Design review of a minibinder against an ArsR family transcriptional regulator

The starting design is a 67-residue minibinder that lays its three strands across helices and a strand hairpin of its target, an ArsR family transcriptional regulator. All structures and binding changes here are computed predictions, not measurements.

Target: MLKAFADPARLRLLSLIQSAPEGEVSVSDLTAPLGLSQPTVSHHLRILTEAGLIERDKRGVWAYYRIVPSAIAAIADLLTPPRKRATKKAR

Starting design: SSLKDEIAKLEEKGIPYTVSLHIDDKGNKMYIISAPGLPTMEIDASNPPEDIALAEKLYEEWKARNQ

In silico complex, binder last:
Amino acid sequence: MLKAFADPARLRLLSLIQSAPEGEVSVSDLTAPLGLSQPTVSHHLRILTEAGLIERDKRGVWAYYRIVPSAIAAIADLLTPPRKRATKKAR
Amino acid sequence: SSLKDEIAKLEEKGIPYTVSLHIDDKGNKMYIISAPGLPTMEIDASNPPEDIALAEKLYEEWKARNQ
Repeated sequence: MLKAFADPARLRLLSLIQSAPEGEVSVSDLTAPLGLSQPTVSHHLRILTEAGLIERDKRGVWAYYRIVPSAIAAIADLLTPPRKRATKKAR
Repeated sequence: SSLKDEIAKLEEKGIPYTVSLHIDDKGNKMYIISAPGLPTMEIDASNPPEDIALAEKLYEEWKARNQ
């Protein structure tokens, strides 16, 4: 289990990114749903980026974040209610 | 595109924007600039000096209005 998942705010961030209509978010998309300031959201995004779960795409002054493709299955499992998943994920 | 150009576009259209500052535990600064319906602009030490200077000026102006 990644330590990045230990903070409830970071799990909520991942859920918001996963459900975003275009698969990406900016800091301003996250402040109101989380009830957090822009600097606090930026702090959490940096932790998730350093953990390899999301990536920052910066083009000049513009920045947005998306889930790293190789992490999508693991994040989806974490955010989905448990079922019969003991062996299916490894294939 | 430069921060100056993007801010000029917002002001020409009358679009309000916010300016925030995040300082990490090493003292590195990031200016976070947001406007409705747009991705967020982030200005840090990797940006050209003129963008950093403008972001600082905008932050000081925003802070003065919102104290």

On the helical side, binder Ser20, His22, Ile32 and Ser34 gather around target Gln38, Pro39 and His43, while binder Asp24 forms a salt bridge with target Arg46. The binder's stretch from Pro39 to Asn47 follows the hairpin, meeting the target's hydrophobic Val61 and Trp62 and its basic Arg56 and Lys58. This design is the current lead at the outset.

The first variant puts glutamate in place of binder Met30, isoleucine in place of Pro39 and aspartate in place of Met41. Its predicted interaction loses a great deal of strength, and the binder cannot be placed reliably. Binder Pro39 and Met41 both lie against target Trp62 in the lead, so disturbing that hydrophobic patch is a plausible cause, though the three changes cannot be separated.

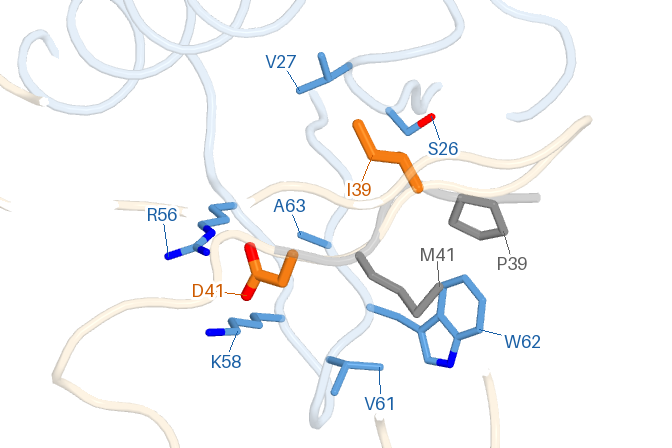
Isoleucine 39 and aspartate 41 are laid onto the earlier pose near target Val61 and Trp62, with old side chains gray, new ones orange and target residues blue. Here and below, any dashes link polar atoms that lie close in one sampled model; the text goes by what most predictions agree on, which may be fewer bonds.

Phenylalanine in place of binder Glu6 leaves the modelled hold looser than the current lead's. Both side chains reach target Trp62 from the first helix, so the ring finds no new partner, and the contacts do not explain the loss.

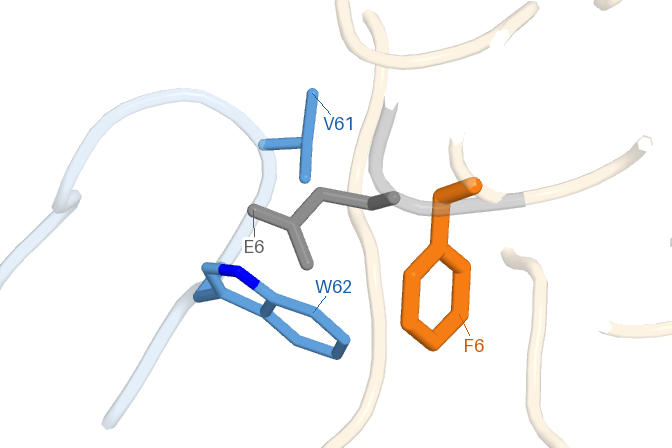
Phenylalanine replaces Glu6 beside target Val61 and Trp62.

For isoleucine in place of binder Ser1, binding is expected to fall. Either terminal residue only grazes target Gly60, Val61 and Trp62. Binder Ser46 even gains a hydrogen bond to target Lys58, leaving the decline without an evident cause.

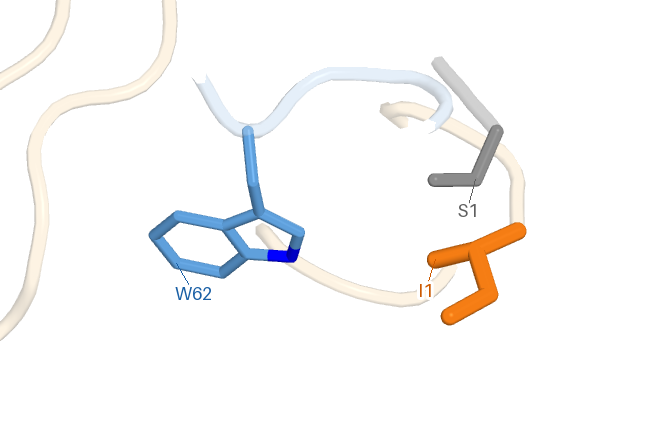
Isoleucine replaces Ser1 near target Trp62.

Glutamine in place of binder Leu21, with glycine in place of both Met41 and Asn47, weakens predicted binding. Position 21 loses a faint contact with target Pro39, position 41 nearly lets go of target Val61 and Trp62, and position 47 gives up its hydrogen bond to target Lys58. Any of these could contribute.

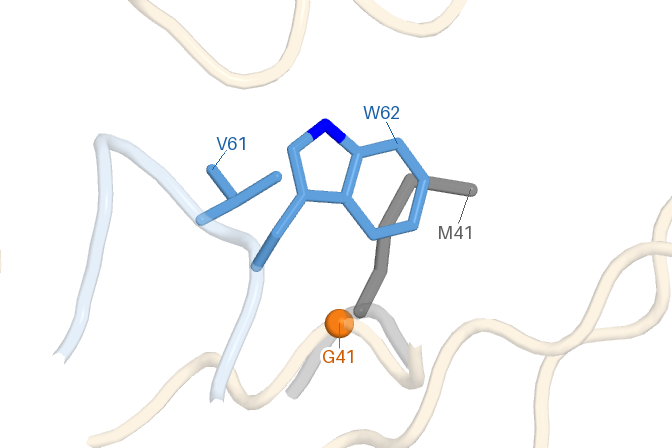
Glycine replaces Met41 beside target Val61 and Trp62.

Incorporating tyrosine in place of binder Glu42 is predicted to reduce affinity sharply, with no dependable bound arrangement. From the third strand, the glutamate forms a salt bridge with target Arg56, a hydrogen bond to Tyr65 and backbone bonds to Lys58 and Val61. A bulky neutral ring probably suits neither the charge nor the space.

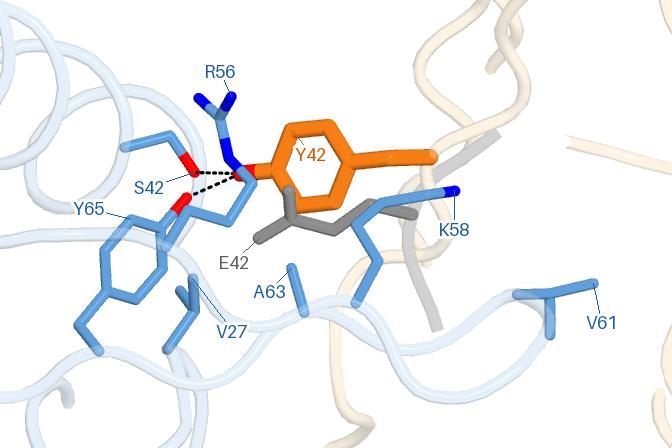
Tyrosine replaces Glu42 among target Arg56, Lys58, Val61 and Tyr65.

With alanine in place of binder Asp5, computed binding holds about steady. Neither residue keeps contact with the target from this spot on the first helix, and the change is not carried forward.

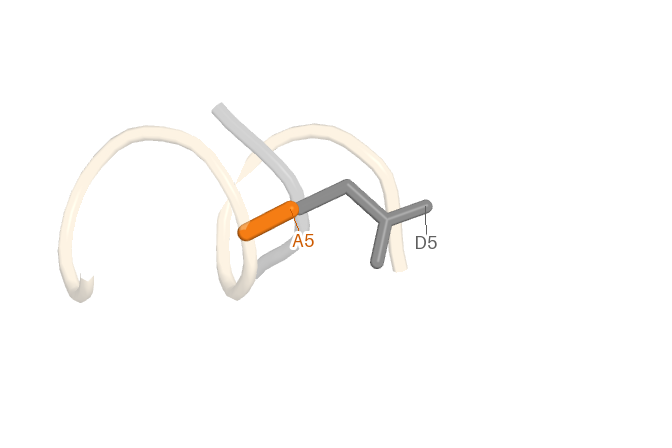
Alanine replaces Asp5, with no target residue near enough to draw.

The variant with tryptophan in place of binder Ser2, tyrosine in place of Ile43 and phenylalanine in place of Asn47 loses much of its predicted strength, and its position becomes uncertain. In the lead, Ile43 rests on target Val61, Ser2 skims it, and Asn47 bonds to target Lys58. Three aromatic rings may crowd the hairpin's tip, but none can be singled out.

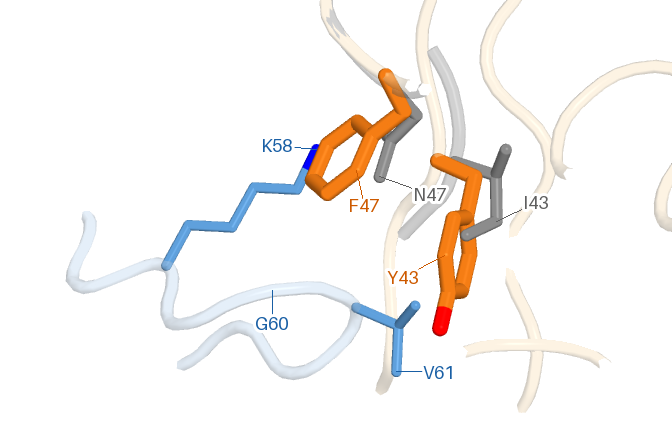
Phenylalanine 47 and tyrosine 43 are laid onto the earlier pose near target Lys58, Gly60 and Val61.

Valine in place of binder Pro39 leaves the predicted hold far looser, with no trustworthy placement. The proline sits against target Trp62. Since valine is also hydrophobic, the ring's shape or its restraint on the loop probably matters. Losing this proline might likewise have been enough to undo the first variant.

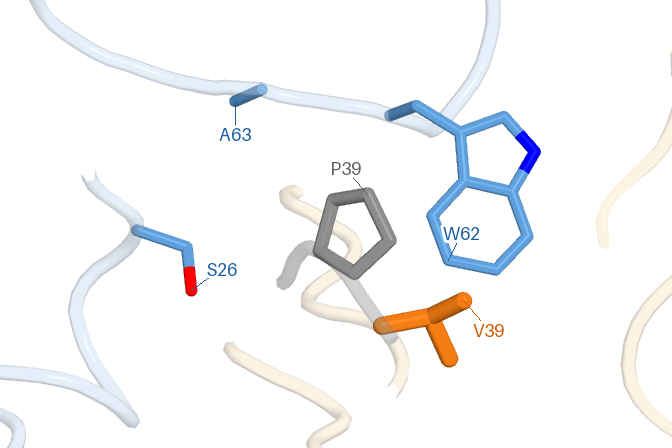
Valine in place of binder Pro39 is laid onto the earlier pose near target Ser26, Trp62 and Ala63.

For lysine in place of binder Ile32, tyrosine in place of Glu42 and glutamine in place of Ile43, binding is expected to fall steeply. No convincing complex emerges. The isoleucines had supplied nonpolar contacts with target Gln38 and Val61, but the tyrosine causes a large loss alone, so little can be inferred about the other changes.

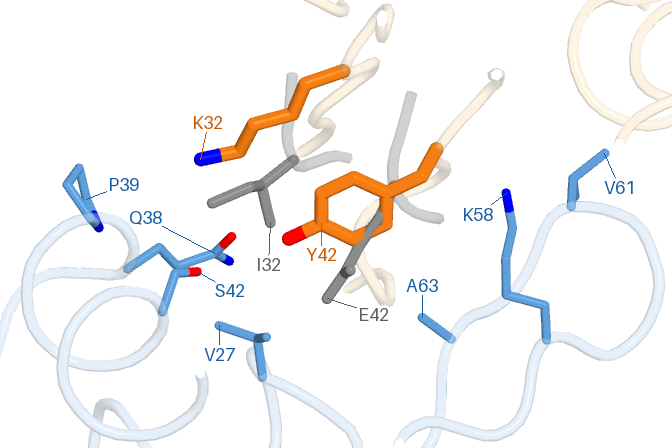
Tyrosine 42 and lysine 32 appear with target Gln38, Ser42, Lys58 and Val61.

Tyrosine in place of binder Ser46 leaves predicted binding essentially as is. The loop serine only brushes target Lys58, and the tyrosine finds no lasting contact. The starting design remains the current lead.

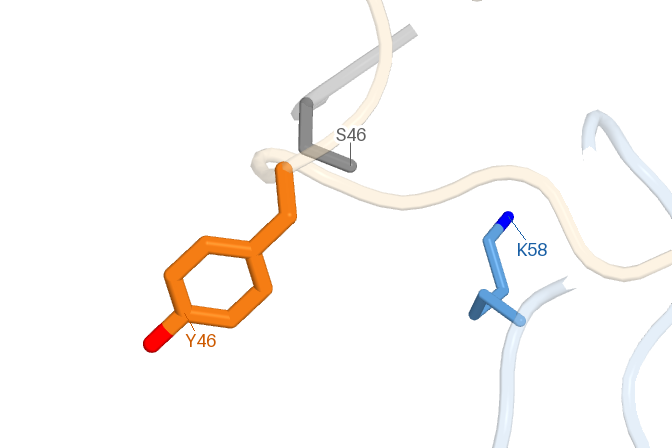
Tyrosine replaces Ser46 near target Lys58.

Incorporating aspartate in place of binder Asn47 is predicted to boost affinity. The loop's hydrogen bond to target Lys58 becomes a salt bridge, and binder Asp25 gains another with target Arg46. Adding negative charge without adding bulk appears to suit this basic edge of the hairpin. This variant becomes the current lead.

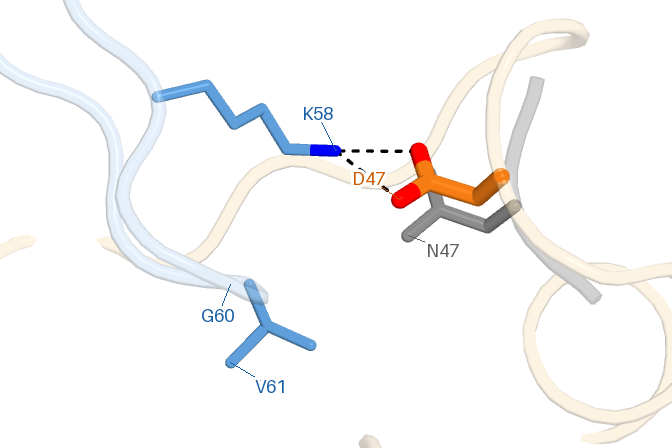
Aspartate replaces Asn47 beside target Lys58, Gly60 and Val61.

With glycine in place of binder Glu42, modelled binding drops heavily and the binder has no well-defined seat. Glycine can still make backbone hydrogen bonds but has no side chain for target Arg56 or Tyr65. With both a large and a tiny replacement failing, the glutamate's charge and reach seem to be what count.

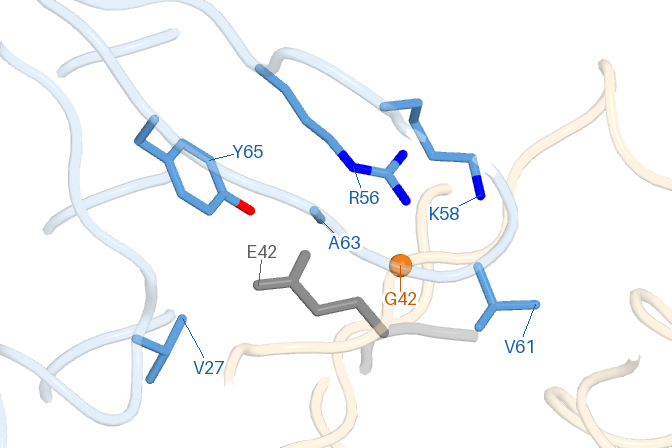
Glycine replaces Glu42 among target Arg56, Lys58, Ala63 and Tyr65.

The variant with leucine in place of binder Ile32 gains predicted strength over the current lead. This second-strand residue keeps its contact with target Gln38 and now also reaches target Pro39 and Ser42, suggesting that branching farther from the backbone fits the helix better. Elsewhere, binder Asp24 takes over from Asp25 in pairing with target Arg46, and binder His22 loses touch with target Ser42. Leucine is carried forward alongside Asp47.

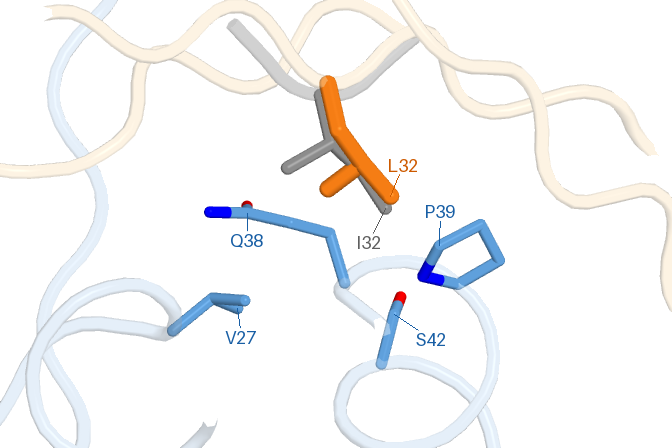
Leucine replaces Ile32 against target Gln38, Pro39 and Ser42.

Tyrosine in place of binder Thr40 leaves the computed hold much looser. In the current lead, this loop threonine touches target Val27 and makes hydrogen bonds with Ser26, Ser28 and Gln38. Tyrosine merely leans on the last two, while binder Ser20, His22 and Leu32 lose contacts with target Pro39 or His43. The ring may be wedging the surfaces apart.

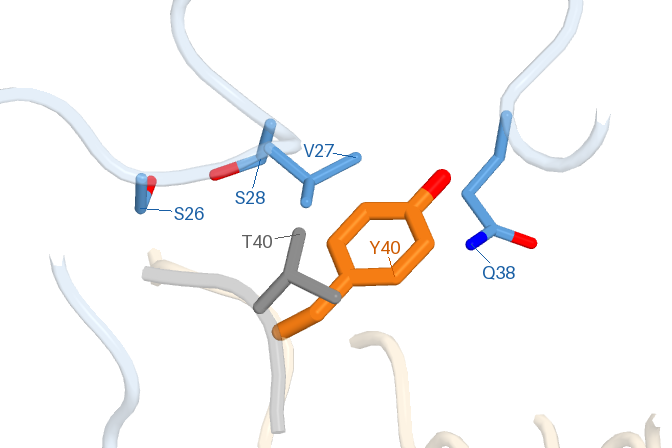
Tyrosine replaces Thr40 among target Ser26, Val27, Ser28 and Gln38.

For threonine in place of binder Asp24, binding is expected to hold. The first-strand residue still touches target Arg46 but loses its salt bridge, and binder Asp25 forms one instead, which may compensate. The lead keeps Asp24.

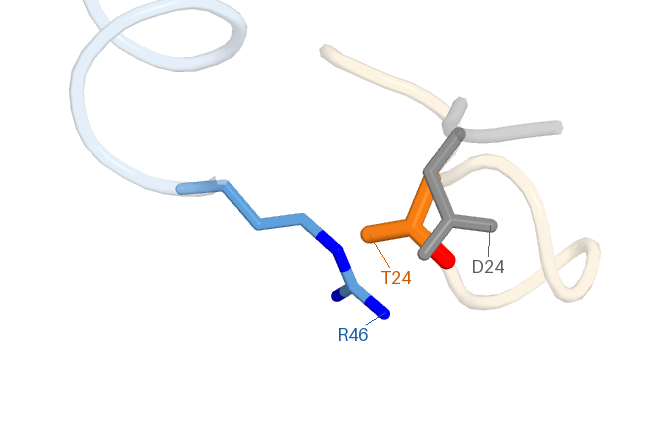
Threonine replaces Asp24 beside target Arg46.

Asparagine in place of binder Leu32 greatly weakens predicted binding. It trades close contact with target Gln38, Pro39 and Ser42 for a hydrogen bond to that serine, and binder His22 comes away from target Pro39. The polar bond apparently cannot make up for the lost nonpolar fit.

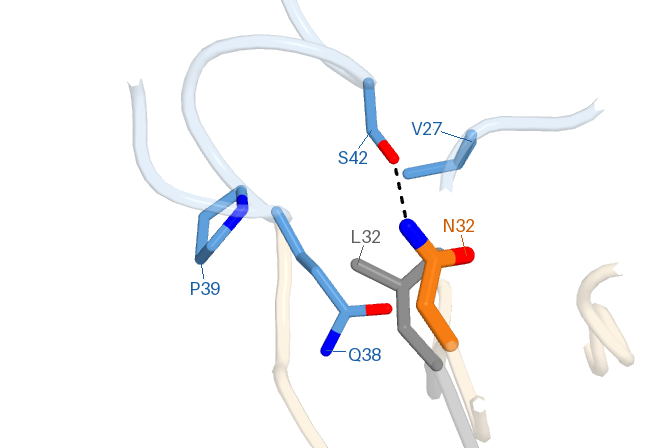
Asparagine replaces Leu32 near target Gln38, Pro39 and Ser42.

Incorporating glycine in place of binder Met41, this time alone, is predicted to reduce affinity. The third strand loses most of its contact here with target Val61 and Trp62, and binder Thr40 loses its backbone bond to target Ser26. Binder Glu6 and Leu38 pick up contacts on the hydrophobic patch, but seem a poor substitute for methionine.

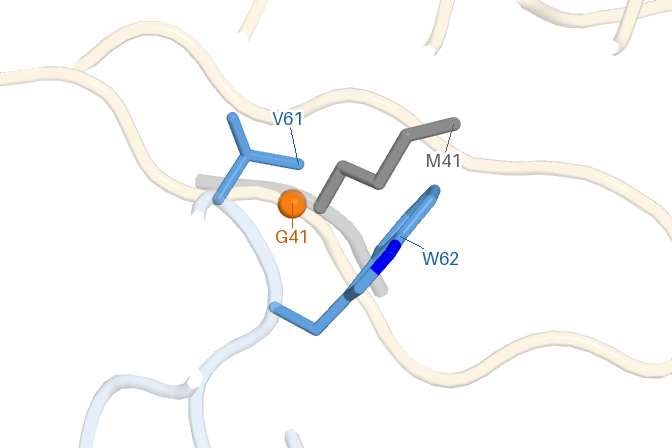
Glycine replaces Met41 opposite target Val61 and Trp62.

With tryptophan in place of binder Ser1, modelled binding drops a long way. The ring makes only glancing contact with target Val61, and binder Thr40 gains a backbone bond to target Ser28. As with isoleucine here, the contacts do not account for the result.

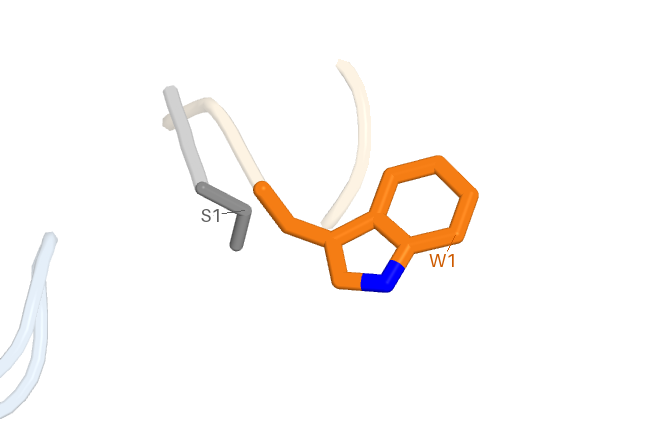
Tryptophan replaces Ser1, with no target residue close enough to show.

The variant with aspartate in place of binder His22, arginine in place of Asn28 and alanine in place of Glu60 gains predicted strength and becomes the current lead. Asp22 keeps the histidine's contacts with target Pro39 and His43, adding hydrogen bonds to target Ser42 and the His43 backbone, plus a salt bridge and a backbone bond with target Arg46. Binder Arg28 also makes a backbone bond to that arginine, which Asn28 hardly reached, and binder Met30 settles against it. Position 60, on the second helix, stays out of the interface. Asp22 offers the most direct explanation, but no variant isolates it.

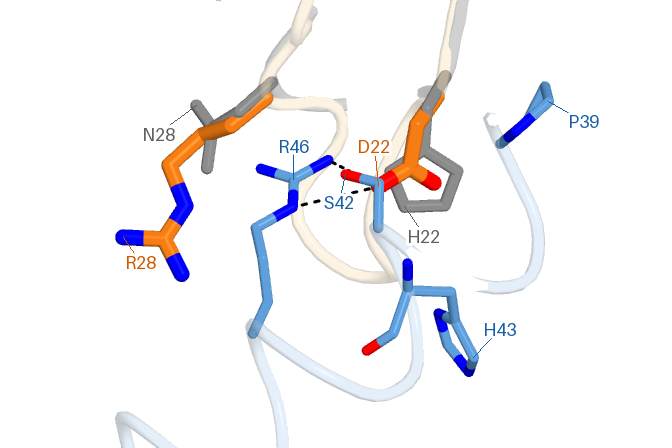
Aspartate 22 and arginine 28 appear with target Pro39, Ser42, His43 and Arg46.

This variant is the best overall, carrying Asp22, Arg28, Leu32, Asp47 and Ala60. It is predicted to bind far better than the starting design, with a confidently modelled interface.

Final design: SSLKDEIAKLEEKGIPYTVSLDIDDKGRKMYLISAPGLPTMEIDASDPPEDIALAEKLYAEWKARNQ

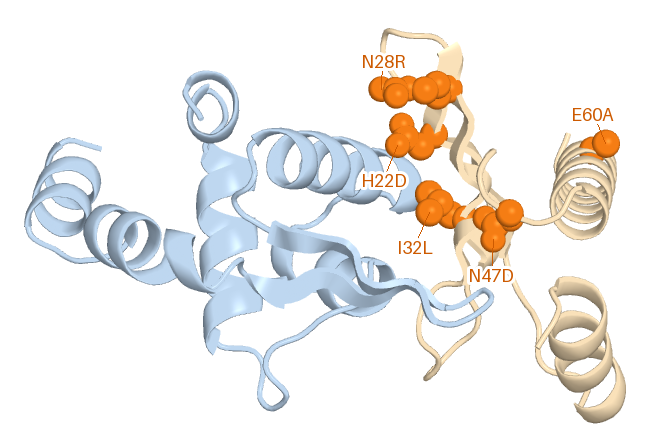
The final complex shows the target in pale blue and the binder in pale orange, with side chains that differ from the start as orange spheres.

The predictions favor acidic side chains facing this target's basic residues: binder Glu42, accompanied by Asp44, at target Arg56, and binder Asp47 at target Lys58. At target Arg46, binder Asp24 and Asp25 seem able to stand in for each other, while support for Asp22 comes only from a combined change. The favored nonpolar contacts are leucine at binder position 32 against the helix, and proline at 39 and methionine at 41 against target Trp62. Between those two, a small hydrogen-bonding threonine suits position 40. The predictions argue against replacing binder Glu42 or Pro39, stripping the side chain from 41, making 32 polar, putting aromatic bulk at 6 or 40, or placing a large hydrophobic residue at the amino terminus.